The target is a PadR N-terminal domain-containing transcription regulator from Acidobacteriota.

Target sequence: MPAAEDDPTAFLPLSPPVFHVMVSLADRDRHGYAIIKEVAERTGGAQRLGAGTLYAILKRLLDDGLIAEVPGAHAEADDQRRRYYRLTPLGRRVARVEVDRLERAVASARSSRLFGRTRSA

Starting minibinder sequence: MDEETLELIEEMLEEFLKEFPEFSGEEDKKVILKMMKKEVKKAKEKGEEEKLEEKLKELLKDIRRFYSDFVYDMKEEKEEEEEEEEEEE

Predicted complex (target, then binder):
């Protein structure tokens, strides 16, 4: 039986920086600096995260089980090892449901007079 | 939160940020301070105020590790980009 902990809507809505961090991990595992670069690139520079903000986001996502550190392979080989982060299956579901929520909001707004639609003309 | 506790956590934060001048901007300070304030609130709610300094040191130790790895990764990617450009010539 599914528990409330597995309900992806419990984590919504996502703030824009959190959403973009999660999307940045959808295609591959990334270390922290790579996440900042990918978020900036995907958003055309609109989201430029500081290191402290990224730490806080990653810490929360780790605590919530939406991401994980990559287990073991690179962390123990060398004193200069990189730490990578990975989107978990729950994290993927949360990101997808947030996309669905945003799509519905956009569709609703586009059907409004914000976009000059003429009715019954 | 009382003023004495706030001064303590702000002094701990200032000492910590001296190690990382790259990340001592106002936004980083505010984010870290907010996390430290959450630890103070948790300790008061659980009646564990005597463990507060230990918990704050553990938090800052974890942030220090992240910042150190972040600086290292930033330098490594910059060096890799410069080597790729030179090899293409």
């Amino acid at each position: 039986m599914p528990a409330a902990e597995d309900d992806p809507t419990a984590f919504l809505p996502l703030s824009p920086p959190v959403f973009h961090v999660m999307v940045s991990l959808a295609d591959r595992d990334r270390h922290g600096y790579a996440i900042i670069k990918e978020v900036a690139e995907r958003t055309g520079g609109a989201q430029r995260l500081g290191a402290g903000t990224l730490y806080a986001i990653l810490k929360r996502l780790l605590d919530d089980g939406l991401i994980a550190e990559v287990p073991g392979a690179h962390a123990e080989a060398d004193d200069q090892r990189r730490r990578y982060y990975r989107l978990t299956p729950l994290g993927r579901r949360v990101a997808r449901v947030e996309v669905d929520r945003l799509e519905r909001a956009v569709a609703s707004a586009r059907s409004s007079r914000l976009f000059g639609r003429t009715r019954s003309a | 939160m009382d003023e004495e506790t706030l001064e303590l956590i702000e002094e701990m934060l200032e000492e910590f940020l001296k190690e990382f001048p790259e990340f001592s901007g106002e936004e980083d300070k505010k984010v870290i301070l907010k996390m430290m304030k959450k630890e103070v609130k948790k300790a008061k709610e659980k009646g564990e105020e005597e463990k507060l300094e230990e918990k704050l040191k553990e938090l800052l130790k974890d942030i220090r590790r992240f910042y150190s790895d972040f600086v290292y990764d930033m330098k490594e990617e910059k060096e890799e980009e410069e080597e790729e450009e030179e090899e293409e010539e």

All structures and outcomes here are computed predictions, untested by experiment.

## Candidate 1

I63P + E76D alters the binder's third helix, where I63 rests on target Y55 and E76 grazes target R82. The predicted outcome for engagement is a large loss. No reliable pose emerges, plausibly because proline disrupts the helix. The starting sequence remains the working design.

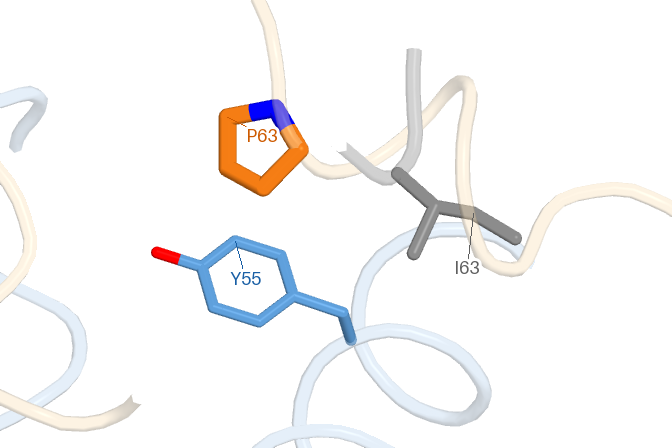
I63P beside target Y55, with the old side chain gray, the new one orange and target residues blue. In every panel, a dashed line is a polar contact in that particular model; the discussion ignores those that don't recur across predictions.

## Candidate 2

Y67F + F70V trims two aromatics. Y67 lies on target A51 and G52, hydrogen-bonding to the G52 backbone, while F70 covers target G32, Y33, I36 and A51.

The binder's predicted hold tightens, and both mutations are carried forward. F67 keeps the packing without the hydrogen bond, V70 only brushes target Y33 and I36, and binder F66 now reaches target A51. Less bulk may let the helix seat better.

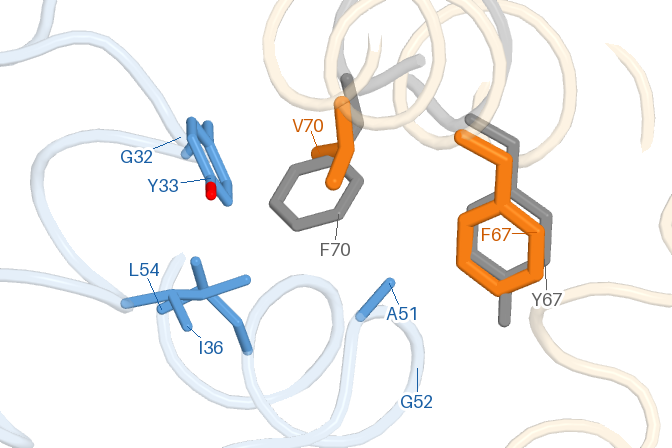
F70V and Y67F with target G32, Y33, I36, A51, G52 and L54.

## Candidate 3

In F23Y + F66L + D69Y + V70F, the original F23 touches target A51, and F66 sits among target G32, A51, L54, Y55 and L58. D69 skims target R81 and R82, and V70 skims target Y33 and I36.

The predicted binding verdict is strongly unfavorable. The binder cannot be placed confidently, and no single mutation can be blamed.

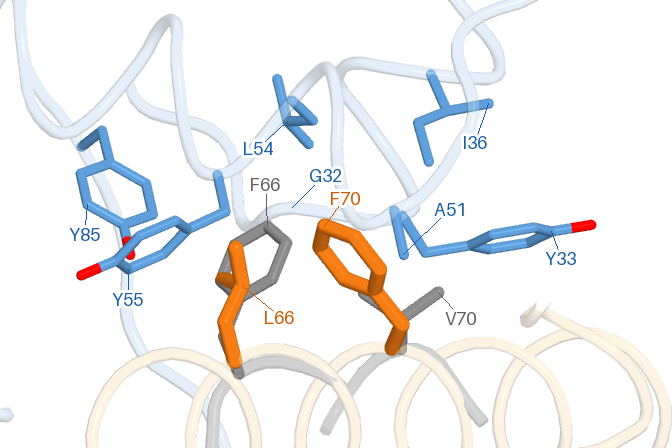
F66L and V70F near target Y33, I36, L54 and Y55.

## Candidate 4

F66S + E77K replaces the ring beside target L54, Y55 and L58, and a glutamate that lies on target Y33 and pairs with target K37. Per the model, recognition is probably severely impaired. No dependable pose remains. Serine likely leaves the hydrophobic patch unfilled, while lysine could repel K37.

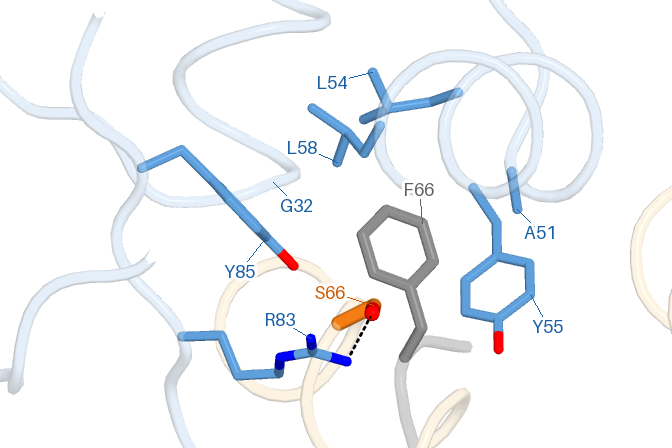
F66S among target A51, L54, Y55 and L58.

## Candidate 5

L59F + D62Q changes two neighbors of target Y55: L59 grazes it, and D62 packs against it and accepts a hydrogen bond. The predicted binder is about equivalent to the working design, which stands.

F59 has no steady contact and Q62 only brushes Y55. The hydrogen bond seems dispensable, though new contacts with target G50 and G32 elsewhere may compensate.

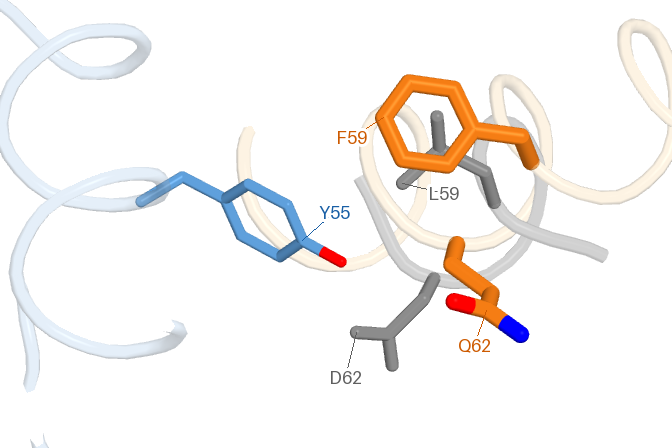
D62Q and L59F beside target Y55.

## Candidate 6

F66A + D69L removes the ring from the patch around target L54 and the acid near target R81 and R82. Predicted engagement is greatly reduced, and the pose is uncertain. Alanine, like serine, is probably too small for the patch, although D69L may contribute.

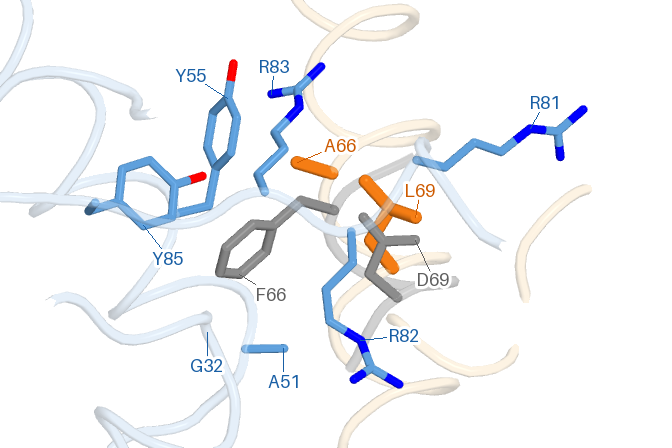
F66A and D69L near target Y55, R81, R82 and R83.

## Candidate 7

L59S + I63R + R65E + V70T makes three hydrophobic positions polar and reverses a charge. L59 and I63 meet target Y55, and V70 borders target Y33 and I36. R65 hydrogen-bonds to the backbone of target R81 and lies against the like-charged R83.

The computed outcome for engagement is a loss. R63 still packs on Y55 and T70 on Y33, but S59 and E65 find no steady partner. Polar groups at 63 and 70 may be costly to bury.

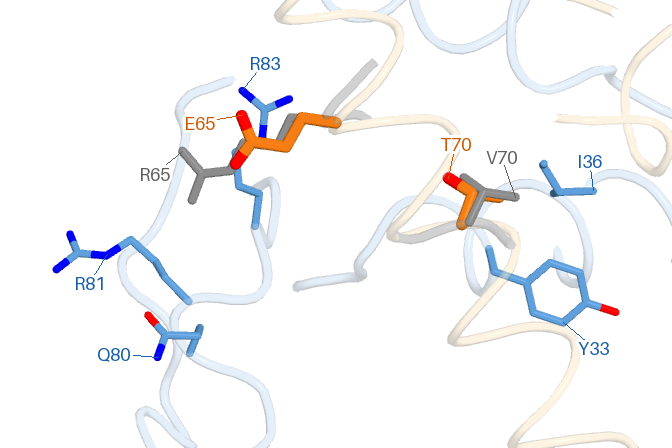
V70T and R65E with target Y33, I36, Q80, R81 and R83.

## Candidate 8

L59Q + D62Y again replaces the leucine grazing target Y55 and the aspartate bonded to it. The predicted hold is essentially unchanged, and the working design stays. Q59 makes no lasting contact and Y62 only skims Y55, suggesting that both positions are tolerant.

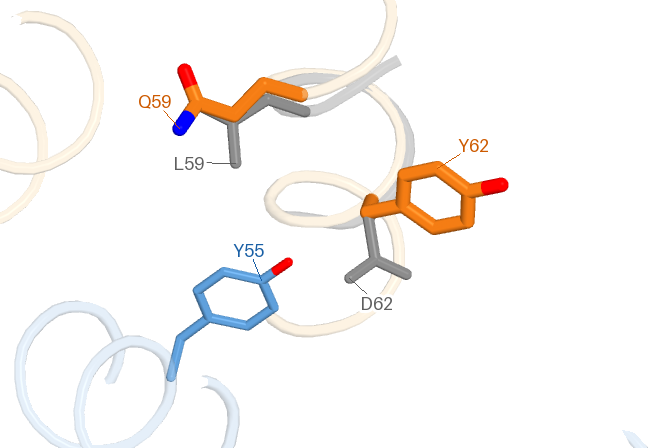
D62Y and L59Q around target Y55.

## Candidate 9

E27R + R65H + F66Y + E76D spans two helices. E27 grazes target T53, R65 meets target R81 and R83, F66 occupies the L54 patch, and E76 forms a salt bridge with target R82.

The modelled binding verdict is strongly unfavorable, with no trustworthy pose. A tyrosine hydroxyl may suit the hydrophobic patch poorly, but the other mutations cloud that inference.

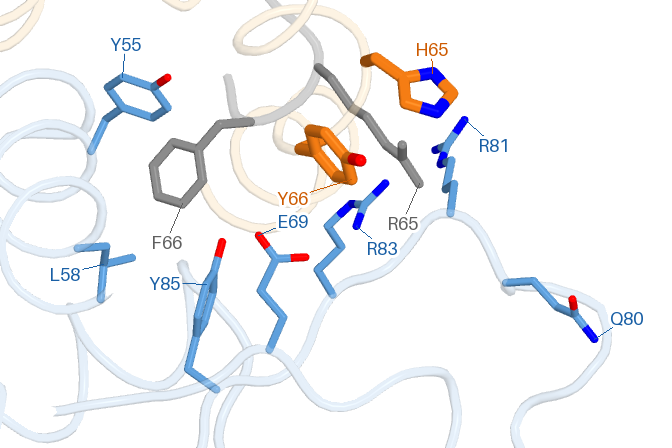
F66Y and R65H, laid onto the earlier design's pose, near target Y55, L58, R81 and R83.

## Candidate 10

I63V + V70E shortens the side chain on target Y55 and puts an acid where valine borders target Y33 and I36. Per the model, recognition probably suffers badly. No convincing complex forms. A carboxylate would shed water for little return on this nonpolar surface, and V63 may cover Y55 less well.

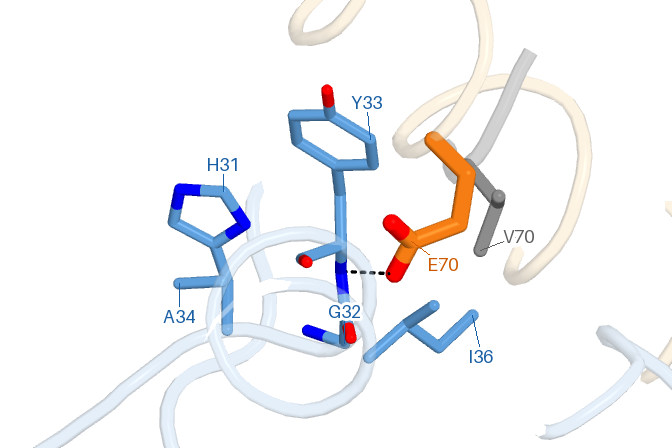
V70E near target H31, G32, Y33, A34 and I36.

## Candidate 11

In V31H + R65E, the outgoing valine touches target T53, and the arginine contacts target R81 and R83. The candidate is predicted to bind about as well as the working design and is not adopted.

H31 of the binder hydrogen-bonds to target T53 and reaches A56, while E65 forms a salt bridge with R83. These attractive contacts may merely offset the lost bond to the R81 backbone.

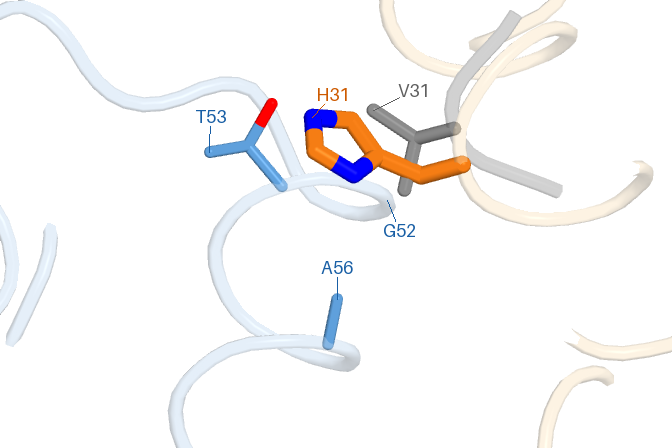
V31H with target G52, T53 and A56.

## Candidate 12

F66M + E77L exchanges the ring on the target's L54 patch and the glutamate paired with target K37. Predicted engagement falls sharply, leaving no credible pose. Both replacements are hydrophobic, so that property alone appears insufficient. Shape may matter too.

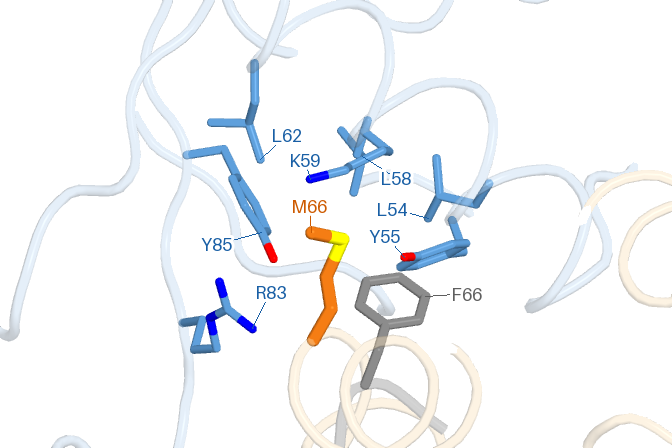
F66M among target L54, Y55, L58 and Y85.

## Candidate 13

D28Q + D69W replaces two acids. D28 hydrogen-bonds to the backbone of target G52, and D69 lightly touches target R81 and R82. The predicted outcome for engagement is an improvement, and both mutations join the working design.

Q28 keeps the backbone bond and adds packing on target G50, while W69 lies against R81 and R82. Glutamine's longer reach and the affinity of an indole face for arginine could each help.

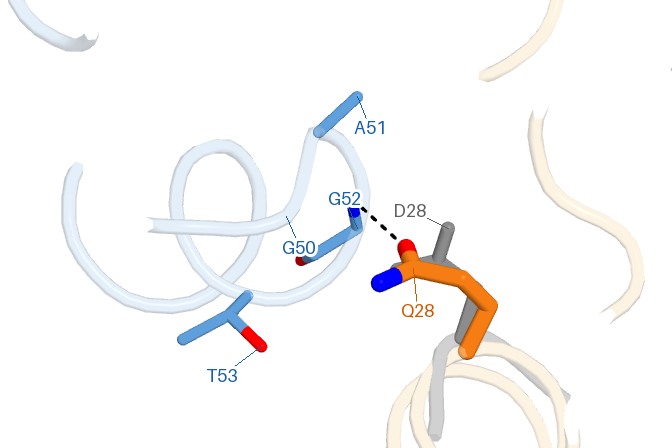
D28Q beside target G50, A51, G52 and T53.

## Candidate 14

F66Y + F67L + W69K + E77T alters four contacts. F66 now meets target G32, L54, Y55, L58 and Y85, and F67 covers target A51 and G52. W69 rests on target R81 and R82, and E77 bonds to target Y33 and K37.

The predicted hold loosens drastically, and no pose is reliable. Lysine beside two arginines is one suspect, as is the hydroxyl at 66.

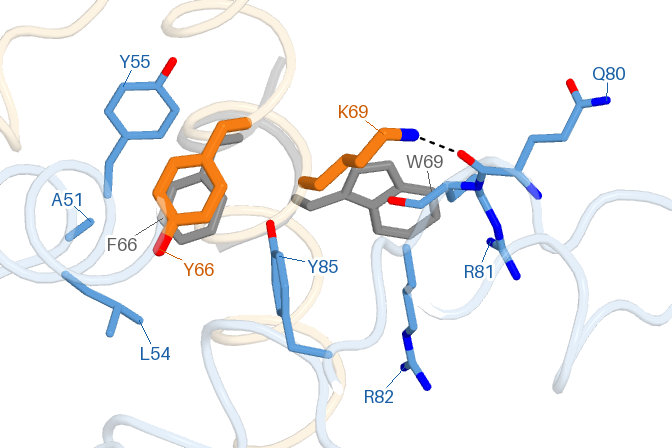
F66Y and W69K near target L54, Y55, R81 and R82.

## Candidate 15

F23L + F66S + V70S + E77R changes F23 on target A51, F66 on the L54 patch, V70 near target Y33 and I36, and E77 at target Y33 and K37.

The computed binding verdict is strongly unfavorable. The binder has no well-defined placement, probably because two serines strip away hydrophobic surface while arginine confronts K37.

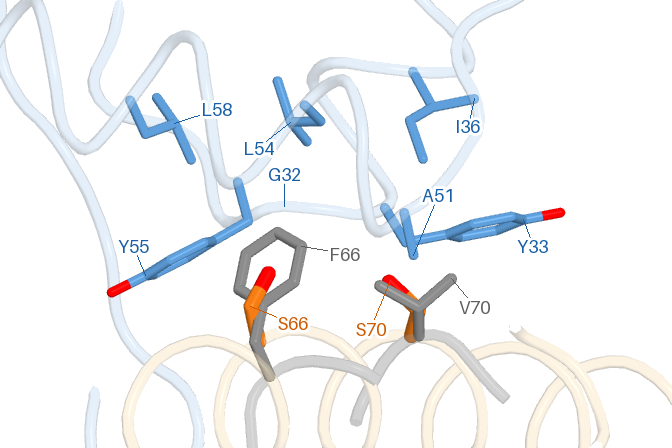
F66S and V70S with target Y33, I36, L54, Y55 and L58.

## Candidate 16

F23I + E27Q + F67H + E77R replaces both rings on target A51, the glutamate grazing target T53 and the partner of target K37. Per the model, recognition is probably much weaker.

I23 and Q27 make no steady contact, H67 keeps target A51 but loses G52, and R77 only brushes target Y33. A new salt bridge from binder K42 to target D63 apparently cannot offset these losses.

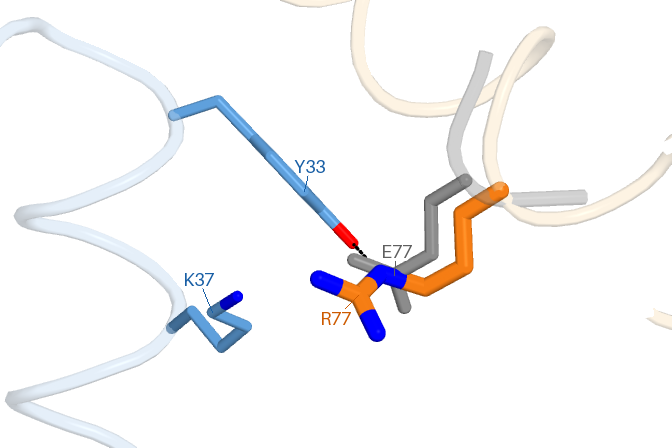
E77R beside target Y33 and K37.

## Candidate 17

M35V + I63M + F66L + E77M changes M35 on target Y55 and A56, I63 on Y55, F66 on the L54 patch, and E77, bonded to target Y33 and K37. The candidate is a better predicted binder than the working design and replaces it.

V35 and M63 preserve the earlier packing, L66 touches target L54, Y55 and L58, and M77 lies along Y33 and K37 without a salt bridge. Binder F23, Q28 and I32 gain contacts with target G50, T53 and G52, respectively. F66L also appeared in candidate 3, so its fit probably depends on its neighbors, and no single mutation earns the credit.

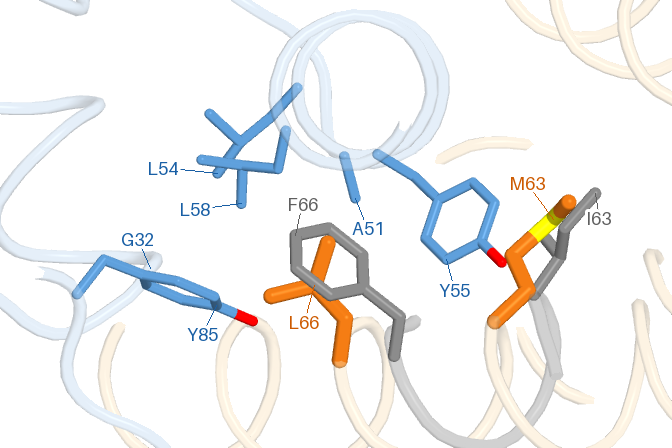
F66L and I63M among target L54, Y55, L58 and Y85.

## What the target asks of a binder

Candidate 17 is the best design overall, with a confidently modelled interface and far better predicted binding than the start.

Final sequence: MDEETLELIEEMLEEFLKEFPEFSGEEQKKVILKVMKKEVKKAKEKGEEEKLEEKLKELLKDMRRLFSWVVYDMKEMKEEEEEEEEEEE

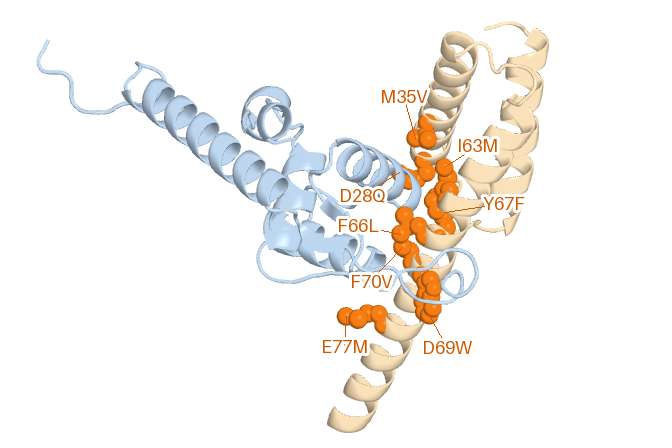
The final complex, with the target pale blue, the binder pale orange and side chains that differ from the start as orange spheres.

The predictions favor a hydrophobic face centered on binder position 66, against target L54, Y55 and L58. Phenylalanine serves there, as does leucine in the right setting, while every candidate with serine, alanine, tyrosine or methionine fares badly, always alongside other mutations. Nonpolar residues at 35 and 63 flank target Y55, phenylalanines at 23 and 67 cover target A51, and a compact valine at 70 suits target Y33 and I36.

Around this core, the predictions favor glutamine at 28 for the backbone of target G52 and T53, and tryptophan at 69 for target R81 and R82. Position 77 accepts glutamate or methionine beside target Y33 and K37. Positions 59 and 62 appear permissive, and a new salt bridge from 65 brings no evident gain. Best avoided are proline within the contact helix, polar residues at 66 or 70, and positive charge at 69 or 77.